# Fitting a nanobody to a bacterial immunity protein

The surface we looked at was a stretch of helices, edged by loops and strands, where hydrophobic side chains lay among charged ones. It belonged to our target, a bacterial Immunity protein 63 domain-containing protein, and the binder covering it was a nanobody.

The target sequence: MNSHSLSEIKREIEQIGRRLGCPRNCLPTFGFSEDFGCPHIEVNASGLHYVVVERGVELERKTTHDLNDLLYIVFEAVTFSMAGDYELKHRIPGQDSRRILFRRQLELLGSVDADWVTRLRQDQHKILACNPFNDGVESAR

The starting nanobody: QVQLQESGGGLVQAGGSLRLSCAASGSSISNLIVGWYRQAPGKQREFVAISSARITVYAGSVKGRFTISRDNAKNTVYLQMNSLEPEDTAVYYCNVLKRYIEYWGQGTQVTVSA

Folding the sequences together gives this model.
Amino acid sequence: MNSHSLSEIKREIEQIGRRLGCPRNCLPTFGFSEDFGCPHIEVNASGLHYVVVERGVELERKTTHDLNDLLYIVFEAVTFSMAGDYELKHRIPGQDSRRILFRRQLELLGSVDADWVTRLRQDQHKILACNPFNDGVESAR
Amino acid sequence: QVQLQESGGGLVQAGGSLRLSCAASGSSISNLIVGWYRQAPGKQREFVAISSARITVYAGSVKGRFTISRDNAKNTVYLQMNSLEPEDTAVYYCNVLKRYIEYWGQGTQVTVSA
Repeated sequence: MNSHSLSEIKREIEQIGRRLGCPRNCLPTFGFSEDFGCPHIEVNASGLHYVVVERGVELERKTTHDLNDLLYIVFEAVTFSMAGDYELKHRIPGQDSRRILFRRQLELLGSVDADWVTRLRQDQHKILACNPFNDGVESAR
Repeated sequence: QVQLQESGGGLVQAGGSLRLSCAASGSSISNLIVGWYRQAPGKQREFVAISSARITVYAGSVKGRFTISRDNAKNTVYLQMNSLEPEDTAVYYCNVLKRYIEYWGQGTQVTVSA
């Protein structure tokens, strides 16, 4: 049984977004899709859903019954976007941009939830196992 | 998997203009960090222009002359290059960052003659 309403979830996400200082266009929409790879939240009898639609095609649907898990999914994406903006302003030539981005993402998420930081660090390690840092990209050596 | 294809390069006289296009497939670029880089013969690949949905940054050598933009409906990134100089001669590469992975195009040659 799903005990969370869409409006309740919206308030929780917006509150956390304010704590982060998140730009409005980093948050998902609630109950409708903007398309173009923008995420939105759906709530129904099947659960809580994080959904991405591109060019009218649903590319991603993550379903959970746990509000904390939904919030992690949302704020992992939000902090990635915020950390991307930070990296653009602090770019180090000859260094893989993900070095600054990943570190900043952990810092941002840590201002919200320590257990989420542990989870994010594990997720980042999984990404790096398949796509290691490559400092040659900016240098083109 | 994101795939990128640049076009619009060519030969142009100094002071002229070109518009580069980068058509993306396999993903919408609307919320991605997109960029243009260039590599001149015998030099390292260098940043030209990079944009998120919120912030745009230019290399100092091109600021005021080049403009990065995107058309989400066409899933295409552009680089408008004005007041071109011979020093702008290079292969220009399109780049996007999605889900922690960088994707690159094959490049398009821009040659600026004196």

Every structure and binding change here was a computational prediction, unconfirmed by measurement. Numbering runs sequentially along each chain, without an antibody scheme. A script chose the mutations, always in the binder, and each candidate was built on and compared with the incumbent, the best design up to that point.

## 1. S27Y, R54S and Y100L

These mutations left the binder's predicted hold far looser than the incumbent's. The candidate could not be placed reliably, so we had only the old contacts. In CDR1, S27 had grazed the target's E54. In CDR2, R54 had hydrogen-bonded to target S81 and formed a salt bridge with D85. In CDR3, Y100 had lain against target F80, F102 and I127 and hydrogen-bonded to E76 and Q105. Leucine lacked its ring and hydroxyl, a plausible cost, though not an isolated one.

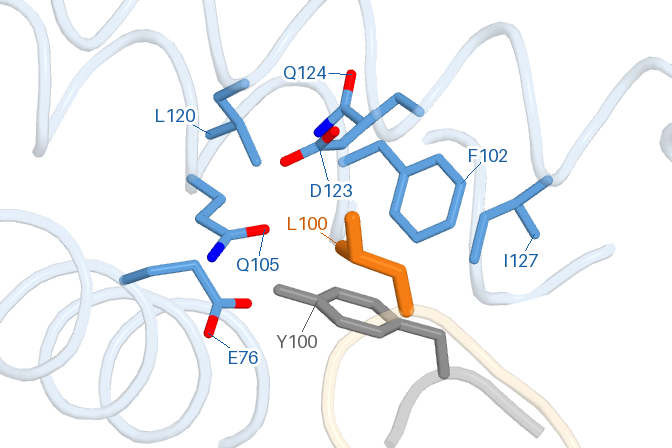
Y100L near target E76, F102, Q105 and I127, with the old side chain gray, the new one orange and target residues blue. Each close-up shows one of several predicted models, with close polar atoms joined by dashes; a bond that most other predictions lack is treated as absent in the text.

## 2. S28A and R54V

After S28A and R54V, the binder was predicted to bind more loosely. Its position became uncertain. S28, in CDR1, had rested against the target's E54, and R54 had paired with the target's D85. Both replacements removed polar groups facing acidic residues, and either might have mattered.

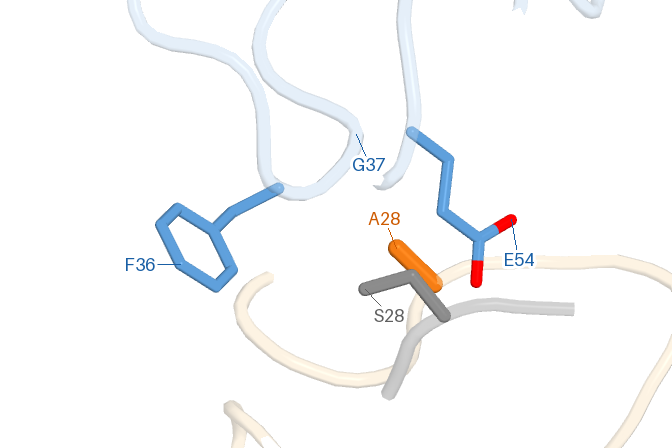
S28A beside target F36, G37 and E54.

## 3. I55F and L97Q

Carrying this pair, the binder was severely impaired in predicted binding. No dependable arrangement emerged. I55, in CDR2, had leaned on target D85 and K89, and L97, in CDR3, on target F80. Perhaps the added ring crowded the helix, or polar glutamine made a poor partner for phenylalanine.

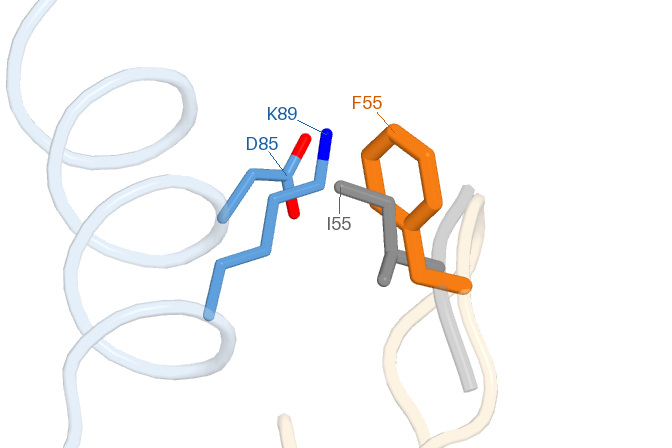
I55F beside target D85 and K89.

## 4. S27Y, S28V and N31L

This CDR1 variant was expected to bind about as well as the incumbent. Y27 gained a hydrogen bond to the target's E60, and V28 reached beyond target E54 to G37 and L59. L31 settled against target C38, on a loop that asparagine had only brushed. The added contacts did not explain the flat result, and we kept the starting design.

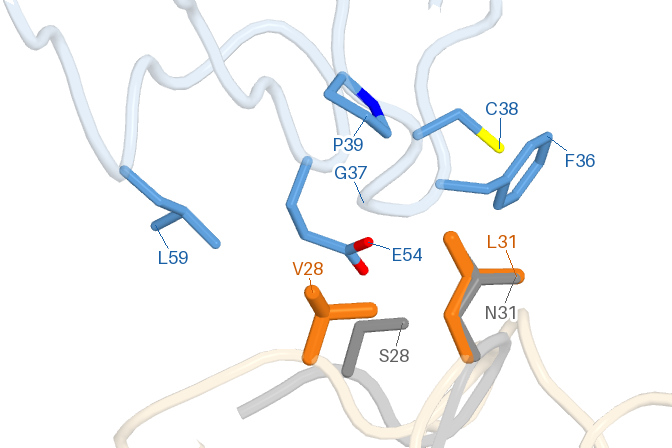
S28V and N31L near target G37, C38, E54 and L59.

## 5. I50M, A53T and R54W

These CDR2 substitutions were roughly neutral for predicted affinity. M50 covered target L88 and R91 just as isoleucine had, and position 53 still had no steady partner. W54 traded arginine's polar bonds for contact with target P23, N25 and D85. Elsewhere, binder I33 met target L88, and binder R45 met target E138. The salt bridge therefore seemed replaceable, but the incumbent stayed.

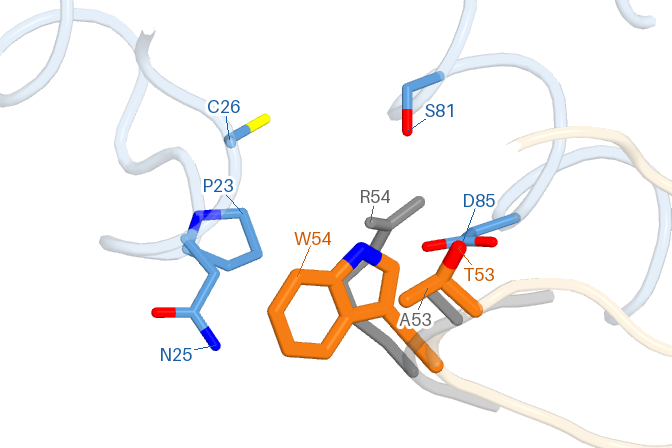
R54W and A53T near target P23, N25, S81 and D85.

## 6. S30V, N31V and R54N

With these mutations, affinity was expected to hold about steady. The CDR1 valines turned glancing encounters into closer ones, V30 with target F36 and V31 with target G37 and C38. N54 gave up arginine's bonds, instead touching target P23 and hydrogen-bonding to N25, while binder I33 again reached target L88. Gains and losses may have cancelled, and nothing was carried forward.

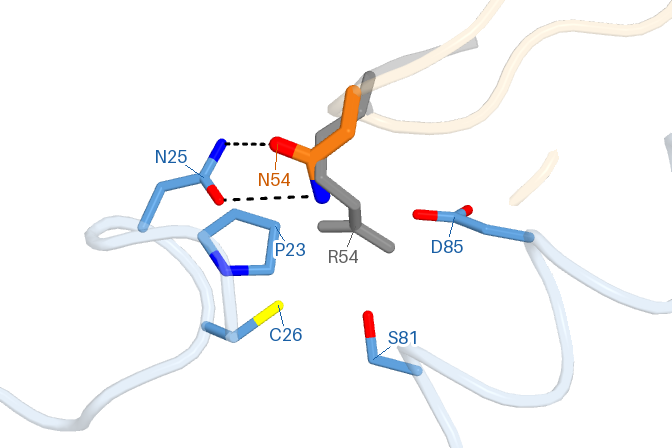
R54N near target P23, N25, S81 and D85.

## 7. N31R, S52A and I101L

This trio left the modelled grip much looser. We had no trustworthy complex to inspect. N31 had made little contact, while I101, in CDR3, had rested on the target's N131. S52, in CDR2, had hydrogen-bonded to the target's D85, which alanine's side chain could not do. That made S52A a suspect, although the others were not cleared.

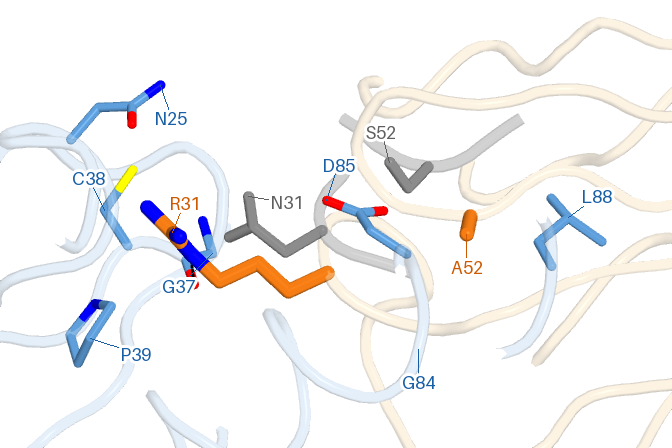
N31R and S52A near target G37, C38, D85 and L88.

## 8. S30G, R99G and Y100F

After these mutations, the binder was predicted to bind far more loosely. Its placement was again unresolved. S30 had only skimmed target F36, but in CDR3, R99 had formed a salt bridge with target E60. That charge disappeared along with the hydroxyl of Y100, and the glycines may also have made their loops too flexible.

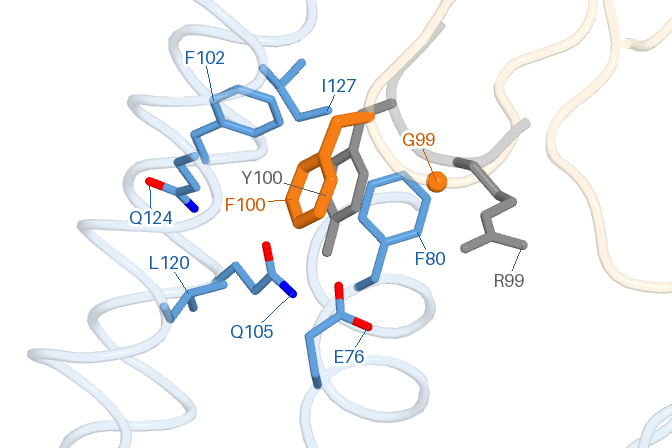
Y100F and R99G near target E76, F80, F102 and Q105.

## 9. R54S and I55Y

Carrying these CDR2 mutations, the binder was impaired in computed binding. S54 scarcely reached the target's D85, where arginine had formed a salt bridge. Y55 also left D85, lying against target L88 and K89 instead. Apparently the loop had loosened its contact with that aspartate without enough compensation.

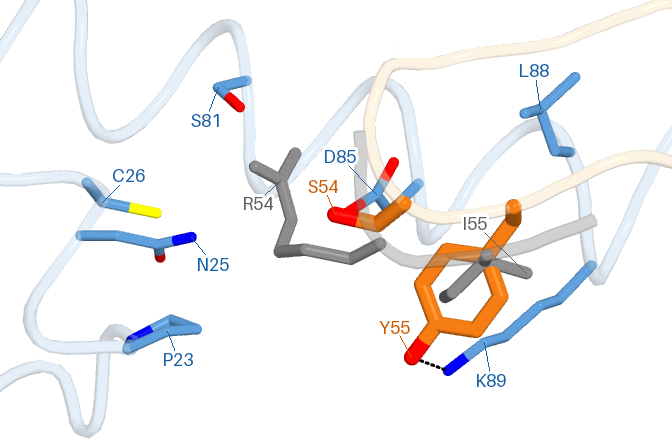
R54S and I55Y near target S81, D85, L88 and K89.

## 10. R99K and Y100F

This variant was expected to bind the target worse. F100 kept its place among target F80, F102 and I127, and its backbone bond to target R98, but lost the hydrogen bonds to E76 and Q105. K99 lost the salt bridge to target E60 while staying near the like-charged K62. An aromatic ring thus seemed able to fill the site without replacing all that tyrosine did, though the lysine confounded the comparison.

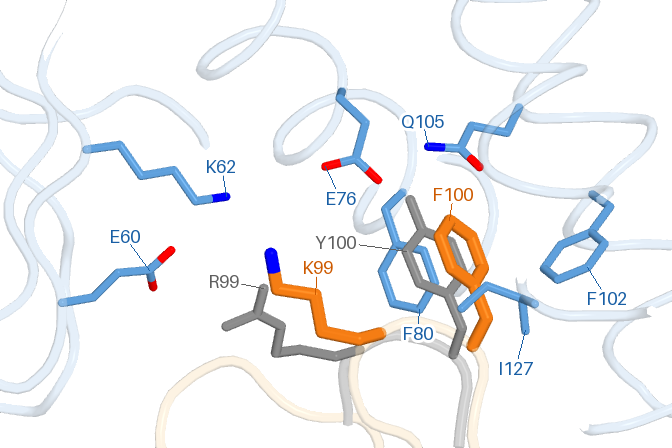
R99K and Y100F near target E60, K62, E76 and Q105.

## 11. N31Y, I33F and Y100R

These substitutions reduced predicted affinity. The binder had no clear resting place. In CDR1, rings replaced the lightly engaged N31 and also I33, which had sat against the target's G84, where room may have been limited. Arginine at 100 brought charge to a largely hydrophobic site, another possible cost.

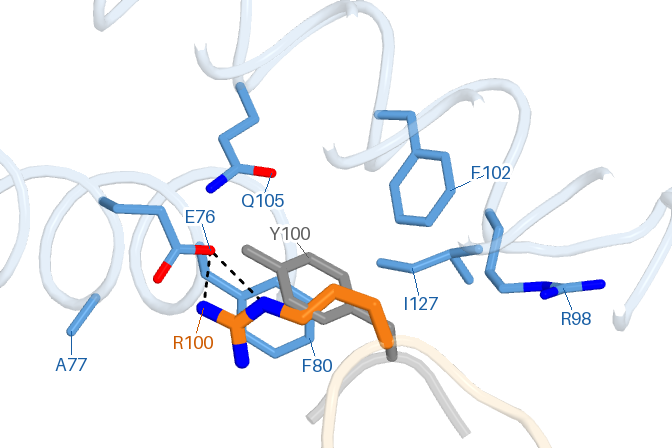
Y100R near target E76, F80, R98, F102 and I127.

## 12. N31R and R99K

With N31R and R99K, affinity was expected to rise. R31 lay against the target's C38, closer than asparagine had come. K99 kept the salt bridge to target E60 this time, without arginine's unfavorable approach to K62, and binder R54 gained a hydrogen bond to target N25.

Both mutations were carried into the new incumbent. Each had appeared in a losing candidate, which suggested that their companions, or the combinations, had been responsible there.

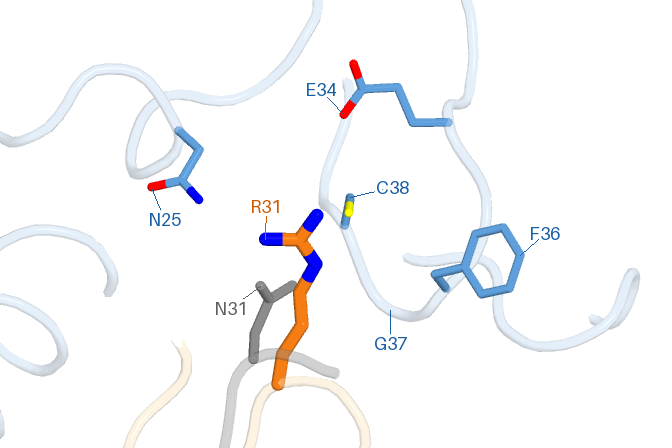
N31R near target N25, F36, G37 and C38.

## 13. S28L, R31S and S52A

These mutations left the predicted hold far looser than the new incumbent's. No credible complex emerged. Leucine could not keep the hydrogen bond that S28 now made to target E54, and serine shortened the side chain that had reached target C38. Alanine again removed the hydroxyl facing target D85. S52A had now accompanied two steep declines, though never alone.

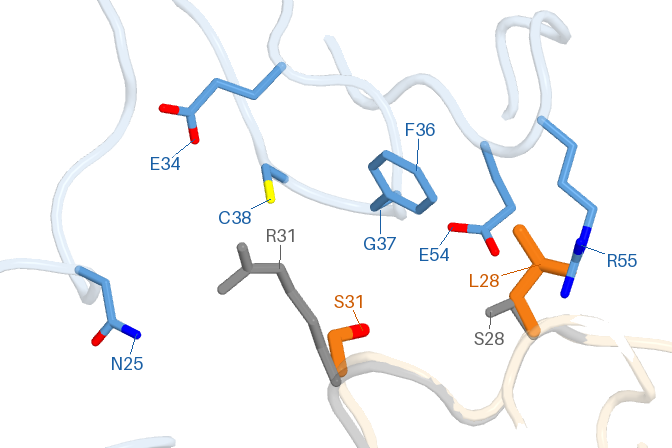
S28L and R31S, with the variant laid onto the earlier design's pose, near target G37, C38 and E54.

## 14. S52T, R54N and E102H

After these mutations, the binder was predicted to bind far more tightly. T52 preserved the hydrogen bond to target D85 and, with its extra methyl, reached L88. N54 gave up the salt bridge and contacts with target P23 and S81, but hydrogen-bonded to both N25 and D85.

In CDR3, E102 had hydrogen-bonded to target S97 while sitting near the like-charged D96. H102 bonded to both and rested against target R98, plausibly turning repulsion into attraction.

CDR1 adjusted too: S30 bonded to target E54 and R31 reached target G37, while S28 fitted less closely against target E54 and I33 left target G84. All three mutations entered the incumbent, with none isolated as the cause.

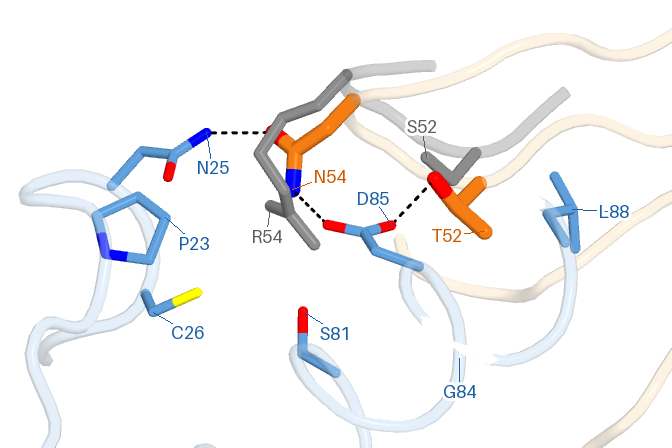
S52T and R54N near target N25, S81, D85 and L88.

## 15. S30Y, R31K and S51T

Carrying these mutations, the binder was impaired in predicted binding. Y30 exchanged serine's hydrogen bond to target E54 for contact with F36 and C38. K31 left target G37 but kept C38, adding a salt bridge to E34 and a bond to the N25 backbone. In CDR2, T51 lost a faint contact with target L88.

Binder S28 swapped its side-chain bond to target E54 for backbone-mediated bonds with E54 and F36. Losing the serine bonds to that glutamate may have outweighed the gains, and the incumbent stayed.

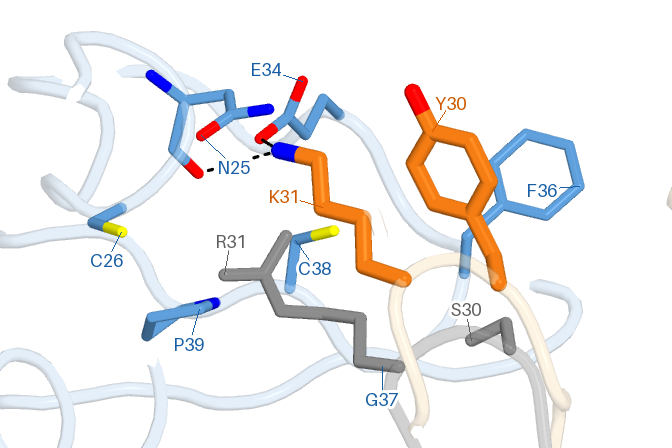
S30Y and R31K near target N25, E34, F36 and C38.

## What this target asked of a binder

Candidate 14 was the best overall, carrying N31R, S52T, R54N, R99K and E102H. It had a confidently modelled interface and was predicted to bind far better than the start.

The final nanobody: QVQLQESGGGLVQAGGSLRLSCAASGSSISRLIVGWYRQAPGKQREFVAISTANITVYAGSVKGRFTISRDNAKNTVYLQMNSLEPEDTAVYYCNVLKKYIHYWGQGTQVTVSA

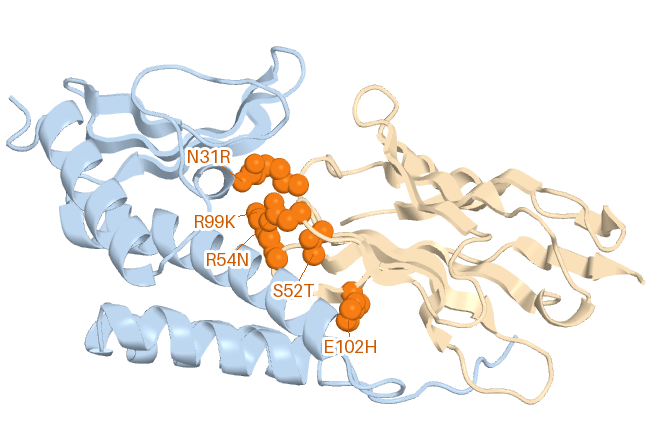
The final complex, with the target pale blue, the binder pale orange and side chains differing from the start as orange spheres.

In CDR3, the predictions favored tyrosine at 100, its ring among target F80, F102 and I127 and its hydroxyl available to E76 and Q105. They favored keeping L97 against target F80 and I101 against target N131, with histidine at 102 beside target D96. K99 was retained but ended without a steady contact.

Around target D85, they favored hydrogen-bond donors, threonine at 52 and asparagine at 54, with no need for a salt bridge. Aliphatic I50, I55 and V57 covered target L88, while framework Y37 and F47 engaged target R91. In CDR1, the preferred design had serines at 28 and 30 for target E54, and arginine at 31 along target G37 and C38.

Since mutations always came in groups, the warnings remained inferences: avoid replacing Y100, removing the hydroxyl at 52, putting rings at 55, or leaving an acid beside target D96. Above all, the predictions favored satisfying the target's acidic side chains over simply adding contacts.